# A nanobody against a DUF1488 protein from Paraburkholderia

A phenylalanine stands out on a loop near the N-terminus of the target, a DUF1488 domain-containing protein from Paraburkholderia. A tryptophan and two threonines follow it, and the site continues onto neighbouring strands. All structures and effects described here are predicted by computer, and none has been checked by experiment.

Target sequence: MLINFPSGPAFWTTNRTIAFAAFVDGVEVICELSLEAIEEHFGASRSRRDSMIAAFDRHRSRIEAVAQRVIPQRLAAGRCPLFSRDFY

Starting nanobody sequence: QVQLQESGGGLVQAGGSLRLSCAASGSIFIVYHTGWYRQAPGKQRELLASIFRIGVTSYADSVKDRFTISRDNAKNTVYLQINSLKPEDTAVYYCNSWVRLGPSDWREYWGQGTQVTVSS

Predicted complex (target, then binder):
């Protein structure tokens, strides 16, 4: 299973997440990072939209490394959620 | 160069339905992500639904099961079907799209909005 992450923006969702793209064997999928995870591990506040995106951008490599680890076990219907528990 | 145009708003009685459209025009490579927002006077703009090019969608809890987002890739148009409308749904509805103009060229656009008014 080949997993890679293109550059590009992060996207707000209605699921209390920030979404970003990944490719799994050349097929595009959507990773969704919970706002709880960003607050708990990356020092951001939900009340400030800019804080969440900035924290994501500063820690993108670490977030992508976690996504690479969990995608094989968690990807379903083109979506892979990431939770605070994934960052221990 | 790129424009988003909302349409389909209007006055409707409670319990009614409307279909909103967000048509993207101009020199566009890919419309990657579209979100539908609304804003009532004196309130913050809220995200209601979103759709990615690959078809992944999300919905706010307040509109779940009443609203459906879809896209027509041939027309570069995203639709929001809004059913079982309530007076609380009265707002200006905006579409927001992230588009690619080239491999690394990402742009964000907003439409001008379409008014939805729901009478009791």
């Amino acid at each position: 299973m080949l997993i890679n992450f293109p550059s590009g923006p992060a996207f707000w969702t209605t699921n209390r997440t920030i979404a970003f793209a990944a490719f799994v064997d050349g097929v595009e999928v959507i990773c969704e990072l919970s706002l709880e995870a960003i607050e708990e591990h990356f020092g951001a506040s939900r009340s400030r939209r800019d804080s969440m995106i900035a924290a994501f951008d500063r820690h993108r490599s670490r977030i992508e490394a976690v996504a690479q680890r969990v995608i094989p076990q968690r990807l379903a219907a083109g979506r892979c959620p990431l939770f605070s528990r994934d960052f221990y | 160069q790129v424009q988003l145009q909302e349409s389909g708003g209007g006055l409707v009685q409670a319990g009614g339905s409307l279909r909103l459209s967000c048509a993207a025009s101009g020199s566009i490579f890919i419309v990657y992500h579209t979100g539908w927002y609304r804003q009532a006077p004196g309130k913050q703009r809220e995200l209601l639904a979103s759709i990615f090019r690959i078809g992944v969608t999300s919905y706010a809890d307040s509109v779940k099961d009443r609203f459906t987002i879809s896209r027509d890739n041939a027309k570069n148009t995203v639709y929001l079907q809004i059913n079982s409308l309530k007076p609380e749904d009265t707002a200006v509805y905006y579409c927001n799209s992230w588009v690619r103009l080239g491999p690394s060229d990402w742009r964000e656009y907003w439409g001008q909005g379409t008014q939805v008014t729901v009478s009791s």

Numbering runs sequentially along each chain, without an antibody scheme. Edits always refer to the nanobody.

In the starting design, which is the first running best, the target's Phe11 is surrounded by the nanobody's Tyr32 and His33 (CDR1), Phe52 (CDR2), and Trp98 and Trp106 (CDR3). CDR2 also covers the target's Glu28 to Ile30 and hydrogen-bonds to its Thr14 and Arg79.

## Tyr32Arg

This mutant is expected to be a far weaker binder than the start. Tyr32 packs against the target's Phe11 and Glu28 and hydrogen-bonds to the latter. Arginine could in principle pair with the glutamate, but no reliable complex emerges, perhaps because a charge is unwelcome beside Phe11.

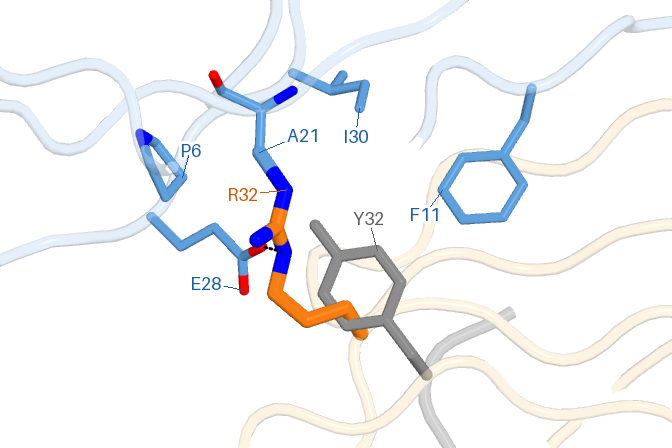
Tyr32Arg near the target's Phe11 and Glu28, with the old side chain gray, the new one orange and target residues blue. These views use one predicted model apiece and draw its polar contacts as dashes; the text counts only contacts that most of the models share.

## Tyr59Phe/Trp98Phe

Weaker binding is expected from this pair. Tyr59 in CDR2 bonds to the target's Thr14 through its backbone, which phenylalanine retains, while Trp98 lies against the target's Pro9 and Phe11. A smaller ring may cover those two less well, but the mutant's placement is uncertain and the edits cannot be separated.

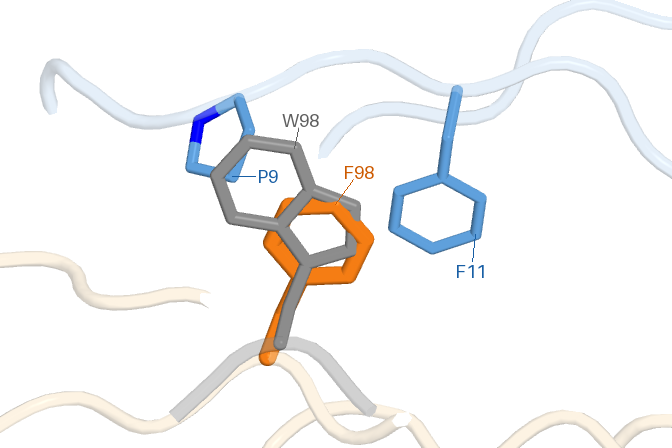
Trp98Phe with the target's Pro9 and Phe11.

## Phe52Leu/Arg53Tyr

The expectation here is a much weaker binder. Phe52 spans the target's Phe11, Ala19 and Ile30, whereas its CDR2 neighbour Arg53 only grazes the target's Glu28. A ring and a charge are removed together, and with no dependable model of the complex, either could be responsible.

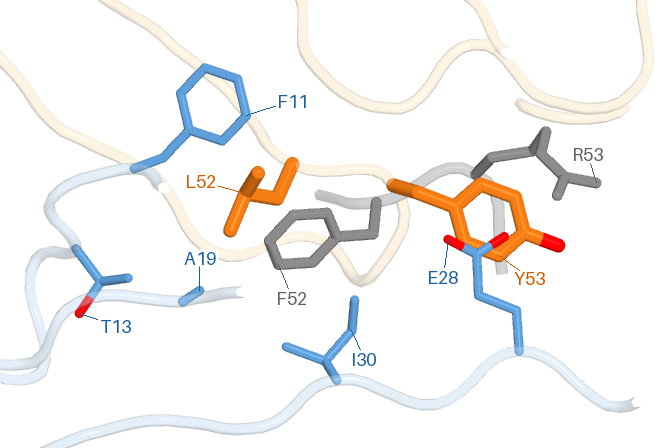
Phe52Leu/Arg53Tyr with the target's Phe11, Ala19, Glu28 and Ile30.

## Phe52Ile

On its own, Phe52Ile is expected to give a far weaker binder, and the nanobody finds no convincing position. Isoleucine is hydrophobic but short and branched, so it probably cannot bridge the target's Phe11, Ala19 and Ile30 as a flat ring does.

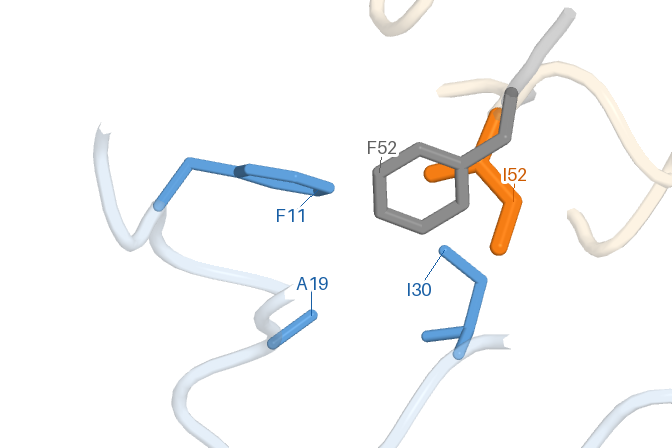
Phe52Ile with the target's Phe11, Ala19 and Ile30.

## Tyr32Leu/Ser58Asp

This mutant is expected to be a stronger binder and becomes the running best. Leu32 gives up the tyrosine's contacts with the target's Glu28 and settles against its Pro9 and Phe11, a nonpolar match. In CDR2, Asp58 trades the serine's hydrogen bonds to the target's Thr14 for one to Asn15 and a salt bridge with Arg79, despite the like charge of the target's Glu32 nearby. The nanobody's Trp106 also leaves the target's Phe11 and gains its Ser7. Either edit, or both, could supply the benefit.

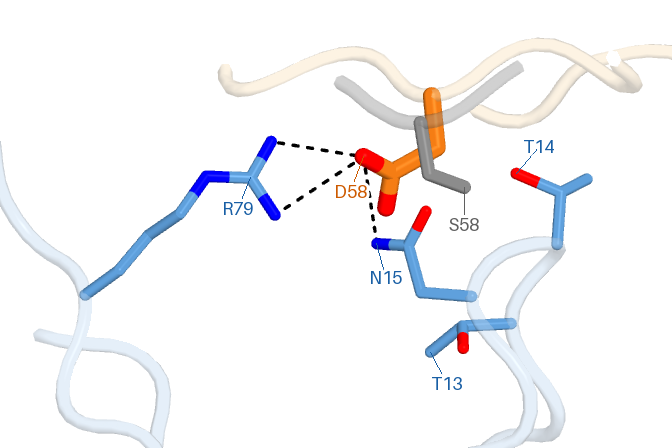
Ser58Asp with the target's Thr13, Thr14, Asn15 and Arg79.

## His33Gln

With His33Gln added, the nanobody is expected to be a stronger binder, and the edit is carried forward. Glutamine packs on the target's Phe11 just as histidine does, so its contacts leave the gain unexplained. A flexible amide may simply fit more easily.

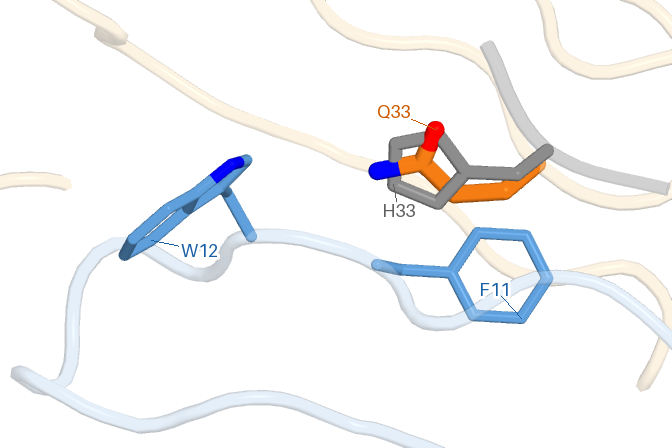
His33Gln with the target's Phe11 and Trp12.

## Arg53Phe/Thr57Asn

These two CDR2 edits are expected to weaken binding greatly, and they yield no trustworthy complex. In the running best, Arg53 now forms a salt bridge with the target's Glu28, and the Thr57 backbone bonds to the target's Arg79. Phenylalanine offers the glutamate no polar partner and asparagine might alter the local backbone, but their shares are unknown.

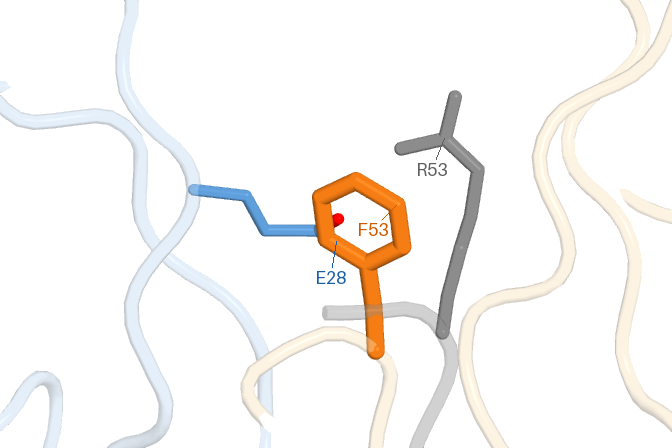
Arg53Phe with the target's Glu28.

## Asp58Glu

A far weaker binder is expected from this conservative edit. As the running best is now modelled, Asp58 rests on the target's Thr14 and hydrogen-bonds to both its side chain and its backbone. Glutamate keeps the charge but gives no reliable pose, suggesting that one extra methylene overshoots.

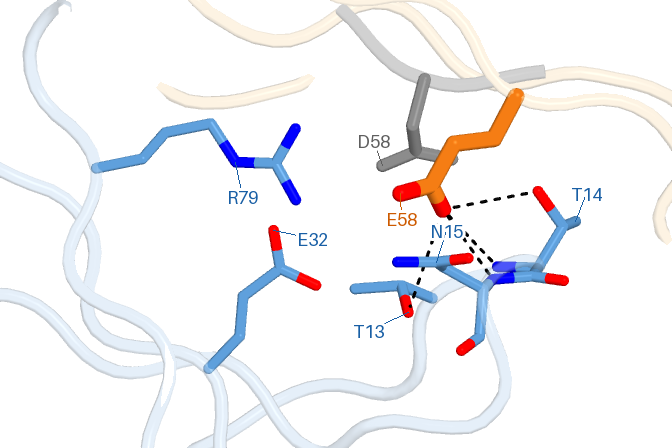
Asp58Glu with the target's Thr14, Asn15, Glu32 and Arg79.

## Asp58Ser

Restoring the original serine is expected to make a much weaker binder. Ser58 bonds to the backbone of the target's Trp12 instead of Thr14. Elsewhere, the nanobody's Leu32, Arg53 and Arg100 lose their respective contacts with the target's Phe11, Glu28 and Ser7. Aspartate thus appears to help hold the whole interface in register.

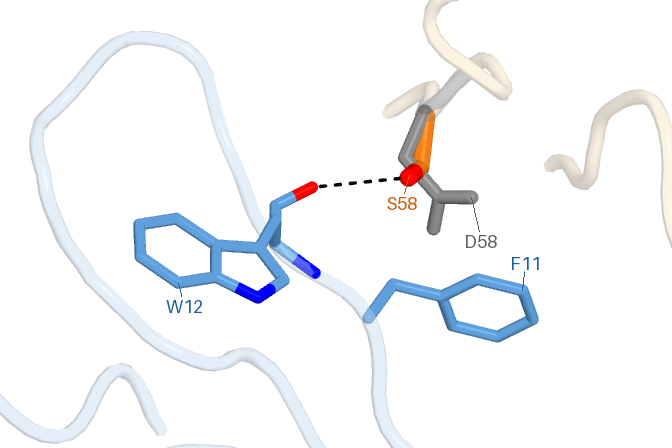
Asp58Ser with the target's Phe11 and Trp12, the old binder laid onto the new pose.

## Asp58Asn

The asparagine mutant, too, is expected to be a far weaker binder, and cannot be placed with confidence. It has nearly the shape of aspartate but no charge, and one acceptor oxygen becomes a donor group. The target's Thr14 region seems to need both a carboxylate and a short reach.

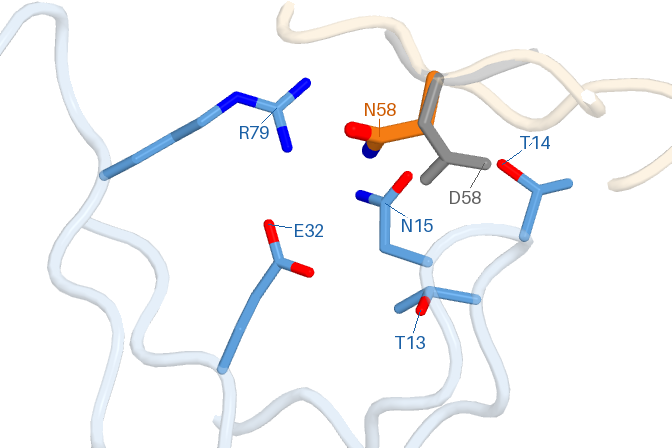
Asp58Asn laid onto the earlier design's pose, with the target's Thr14, Asn15 and Arg79.

## Tyr59Lys

Tyr59Lys is expected to give a stronger binder and joins the running best. The backbone bond to the target's Thr14 persists, and the nanobody's Gln33 gains a hydrogen bond to the backbone of the target's Trp12. The lysine side chain makes no evident contact, so its effect may be indirect.

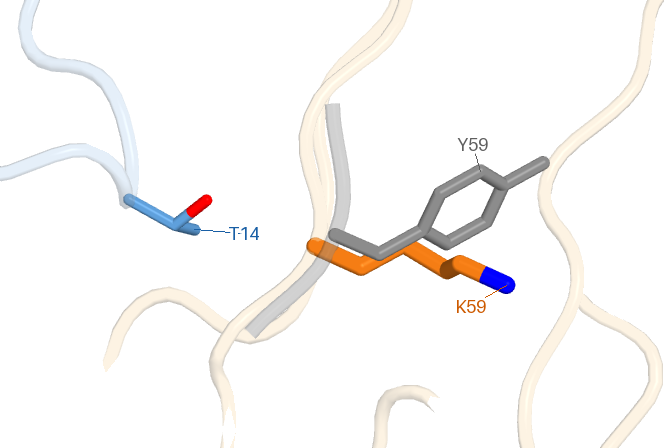
Tyr59Lys with the target's Thr14.

## Phe52Tyr

One added hydroxyl is expected to produce a far weaker binder. Tyr52 still meets the target's Phe11, Ala19 and Ile30, but not Thr13, which Phe52 touches in the running best. The nanobody's Gln33 loses its bond to the target's Trp12, and Asp58 moves from the target's Thr13 and Thr14 backbone toward Asn15, Arg79 and the like-charged Glu32. The pocket probably lacks room for the hydroxyl.

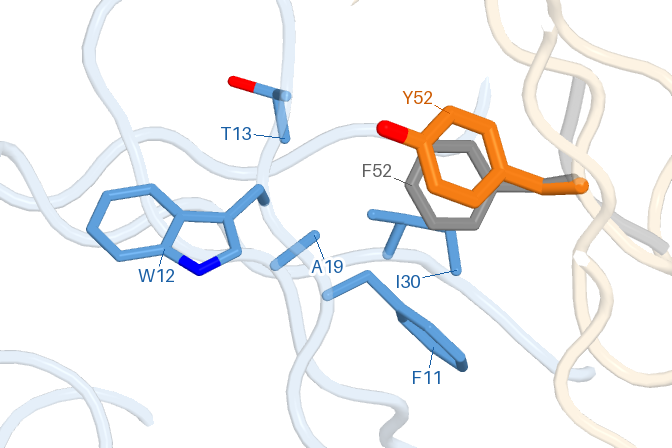
Phe52Tyr with the target's Phe11, Trp12, Thr13, Ala19 and Ile30.

## Phe52Leu/Pro103Arg

This combination is expected to be a much weaker binder, and its pose is unresolved. Pro103 in CDR3 only brushes the target's Ser7, though replacing it could change the loop. Losing the Phe52 ring from the pocket by the target's Phe11 is the likelier cause, but leucine is not tested alone.

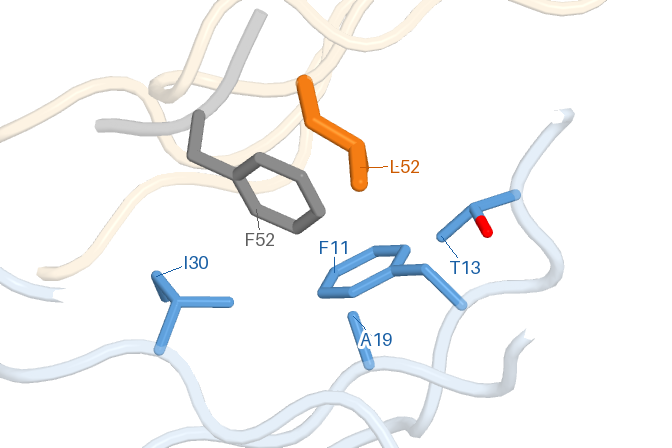
Phe52Leu with the target's Phe11, Thr13, Ala19 and Ile30.

## Phe52Asn/Ile54Leu

Binding is expected to be far weaker, and no credible complex forms. Asn52 brings a small polar group to a largely nonpolar pocket, while Leu54 reshapes the CDR2 side chain that lies along the target's Glu28, Val29, Ile30 and Gly78. The first edit could suffice, leaving the effect of the second unknown.

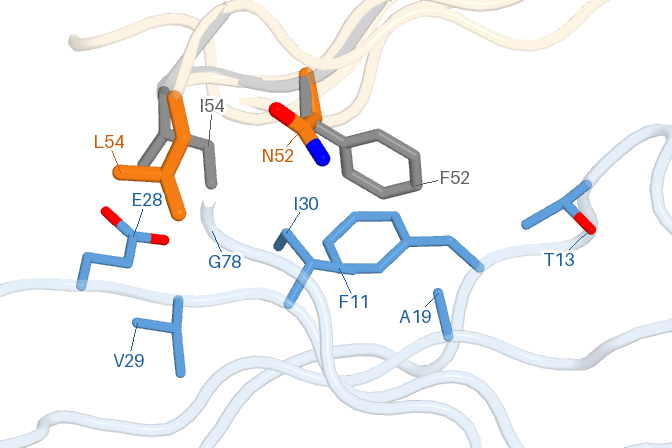
Phe52Asn/Ile54Leu laid onto the earlier design's pose, with the target's Phe11, Ala19, Ile30 and Gly78.

## Arg53Ile/Ile54Thr

Here the nanobody is expected to be a far weaker binder, with no dependable pose. Ile53 cannot replace the salt bridge to the target's Glu28, and Thr54 offers less nonpolar surface to its Val29 and Ile30. Both losses are plausible causes.

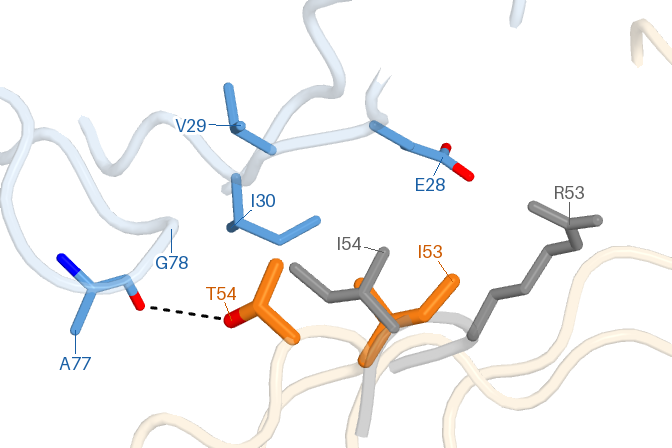
Arg53Ile/Ile54Thr with the target's Glu28, Val29, Ile30 and Gly78.

## Arg53Asn/Pro103Ser

This mutant is expected to bind about as well as the running best, which stays in place. Asn53 replaces the salt bridge with a hydrogen bond to the target's Glu28, and the nanobody's Ile54 loses touch with the target's Gly78. Ser103 remains as peripheral as the proline. A neutral polar partner apparently satisfies the glutamate.

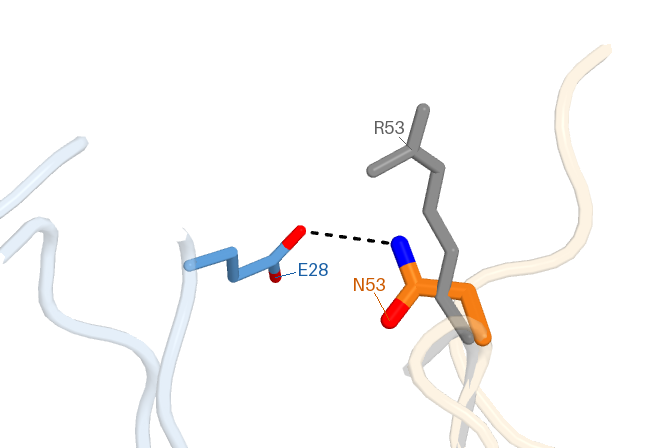
Arg53Asn with the target's Glu28.

## Leu32Met

Leu32Met is expected to be a comparable binder, and leucine is retained. Methionine packs on the same target residues, Pro9 and Phe11, suggesting that this patch accepts more than one nonpolar shape.

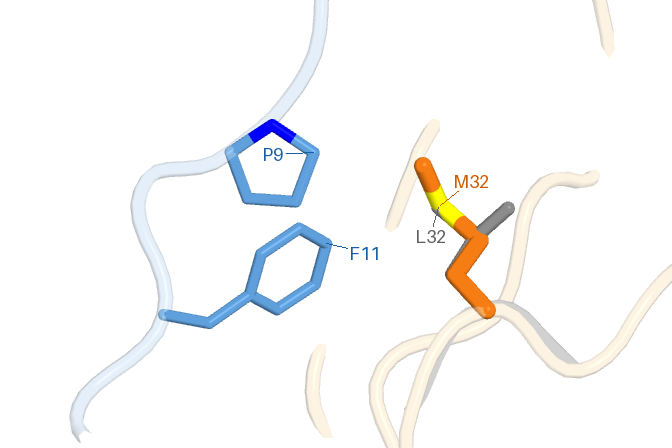
Leu32Met with the target's Pro9 and Phe11.

## Tyr32Leu/His33Gln/Ser58Asp/Tyr59Lys

The best design overall carries these four edits. It is expected to be a far stronger binder than the start, and its interface is modelled with confidence.

Final nanobody sequence: QVQLQESGGGLVQAGGSLRLSCAASGSIFIVLQTGWYRQAPGKQRELLASIFRIGVTDKADSVKDRFTISRDNAKNTVYLQINSLKPEDTAVYYCNSWVRLGPSDWREYWGQGTQVTVSS

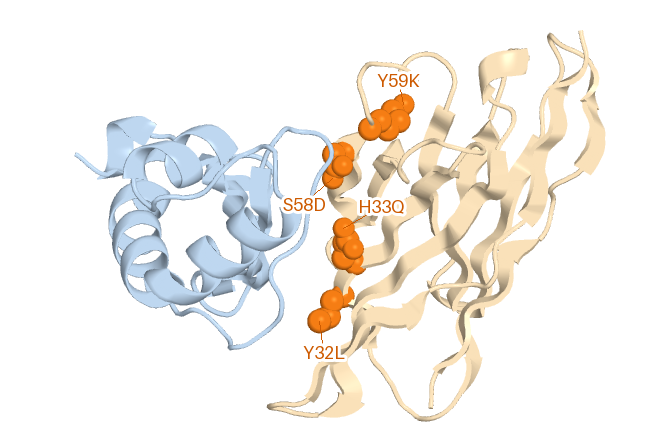
The final complex, with the target pale blue, the nanobody pale orange and the side chains that differ from the start as orange spheres.

## What this target wants from a binder

The predictions favor close packing around the target's Phe11. Nanobody position 52 calls for phenylalanine, position 32 for a nonpolar chain such as leucine or methionine, and position 33 for glutamine, which also reaches the target's Trp12 backbone. The nanobody's Trp98, Trp106 and Ile54 extend the packing over the target's Pro9 and Ile30, although none is varied alone.

On the polar side, the predictions favor aspartate at nanobody position 58, facing the target's Thr14, and lysine over tyrosine at 59. Backbone bonds from positions 57 and 59 flank the aspartate. Position 53 appears to suit a hydrogen-bond donor for the target's Glu28, either arginine or asparagine.

The models disfavor arginine at 32, a smaller or hydroxylated side chain at 52, and even close relatives of aspartate at 58. Aromatic or aliphatic residues at 53 also look unpromising, though that evidence comes only from paired edits.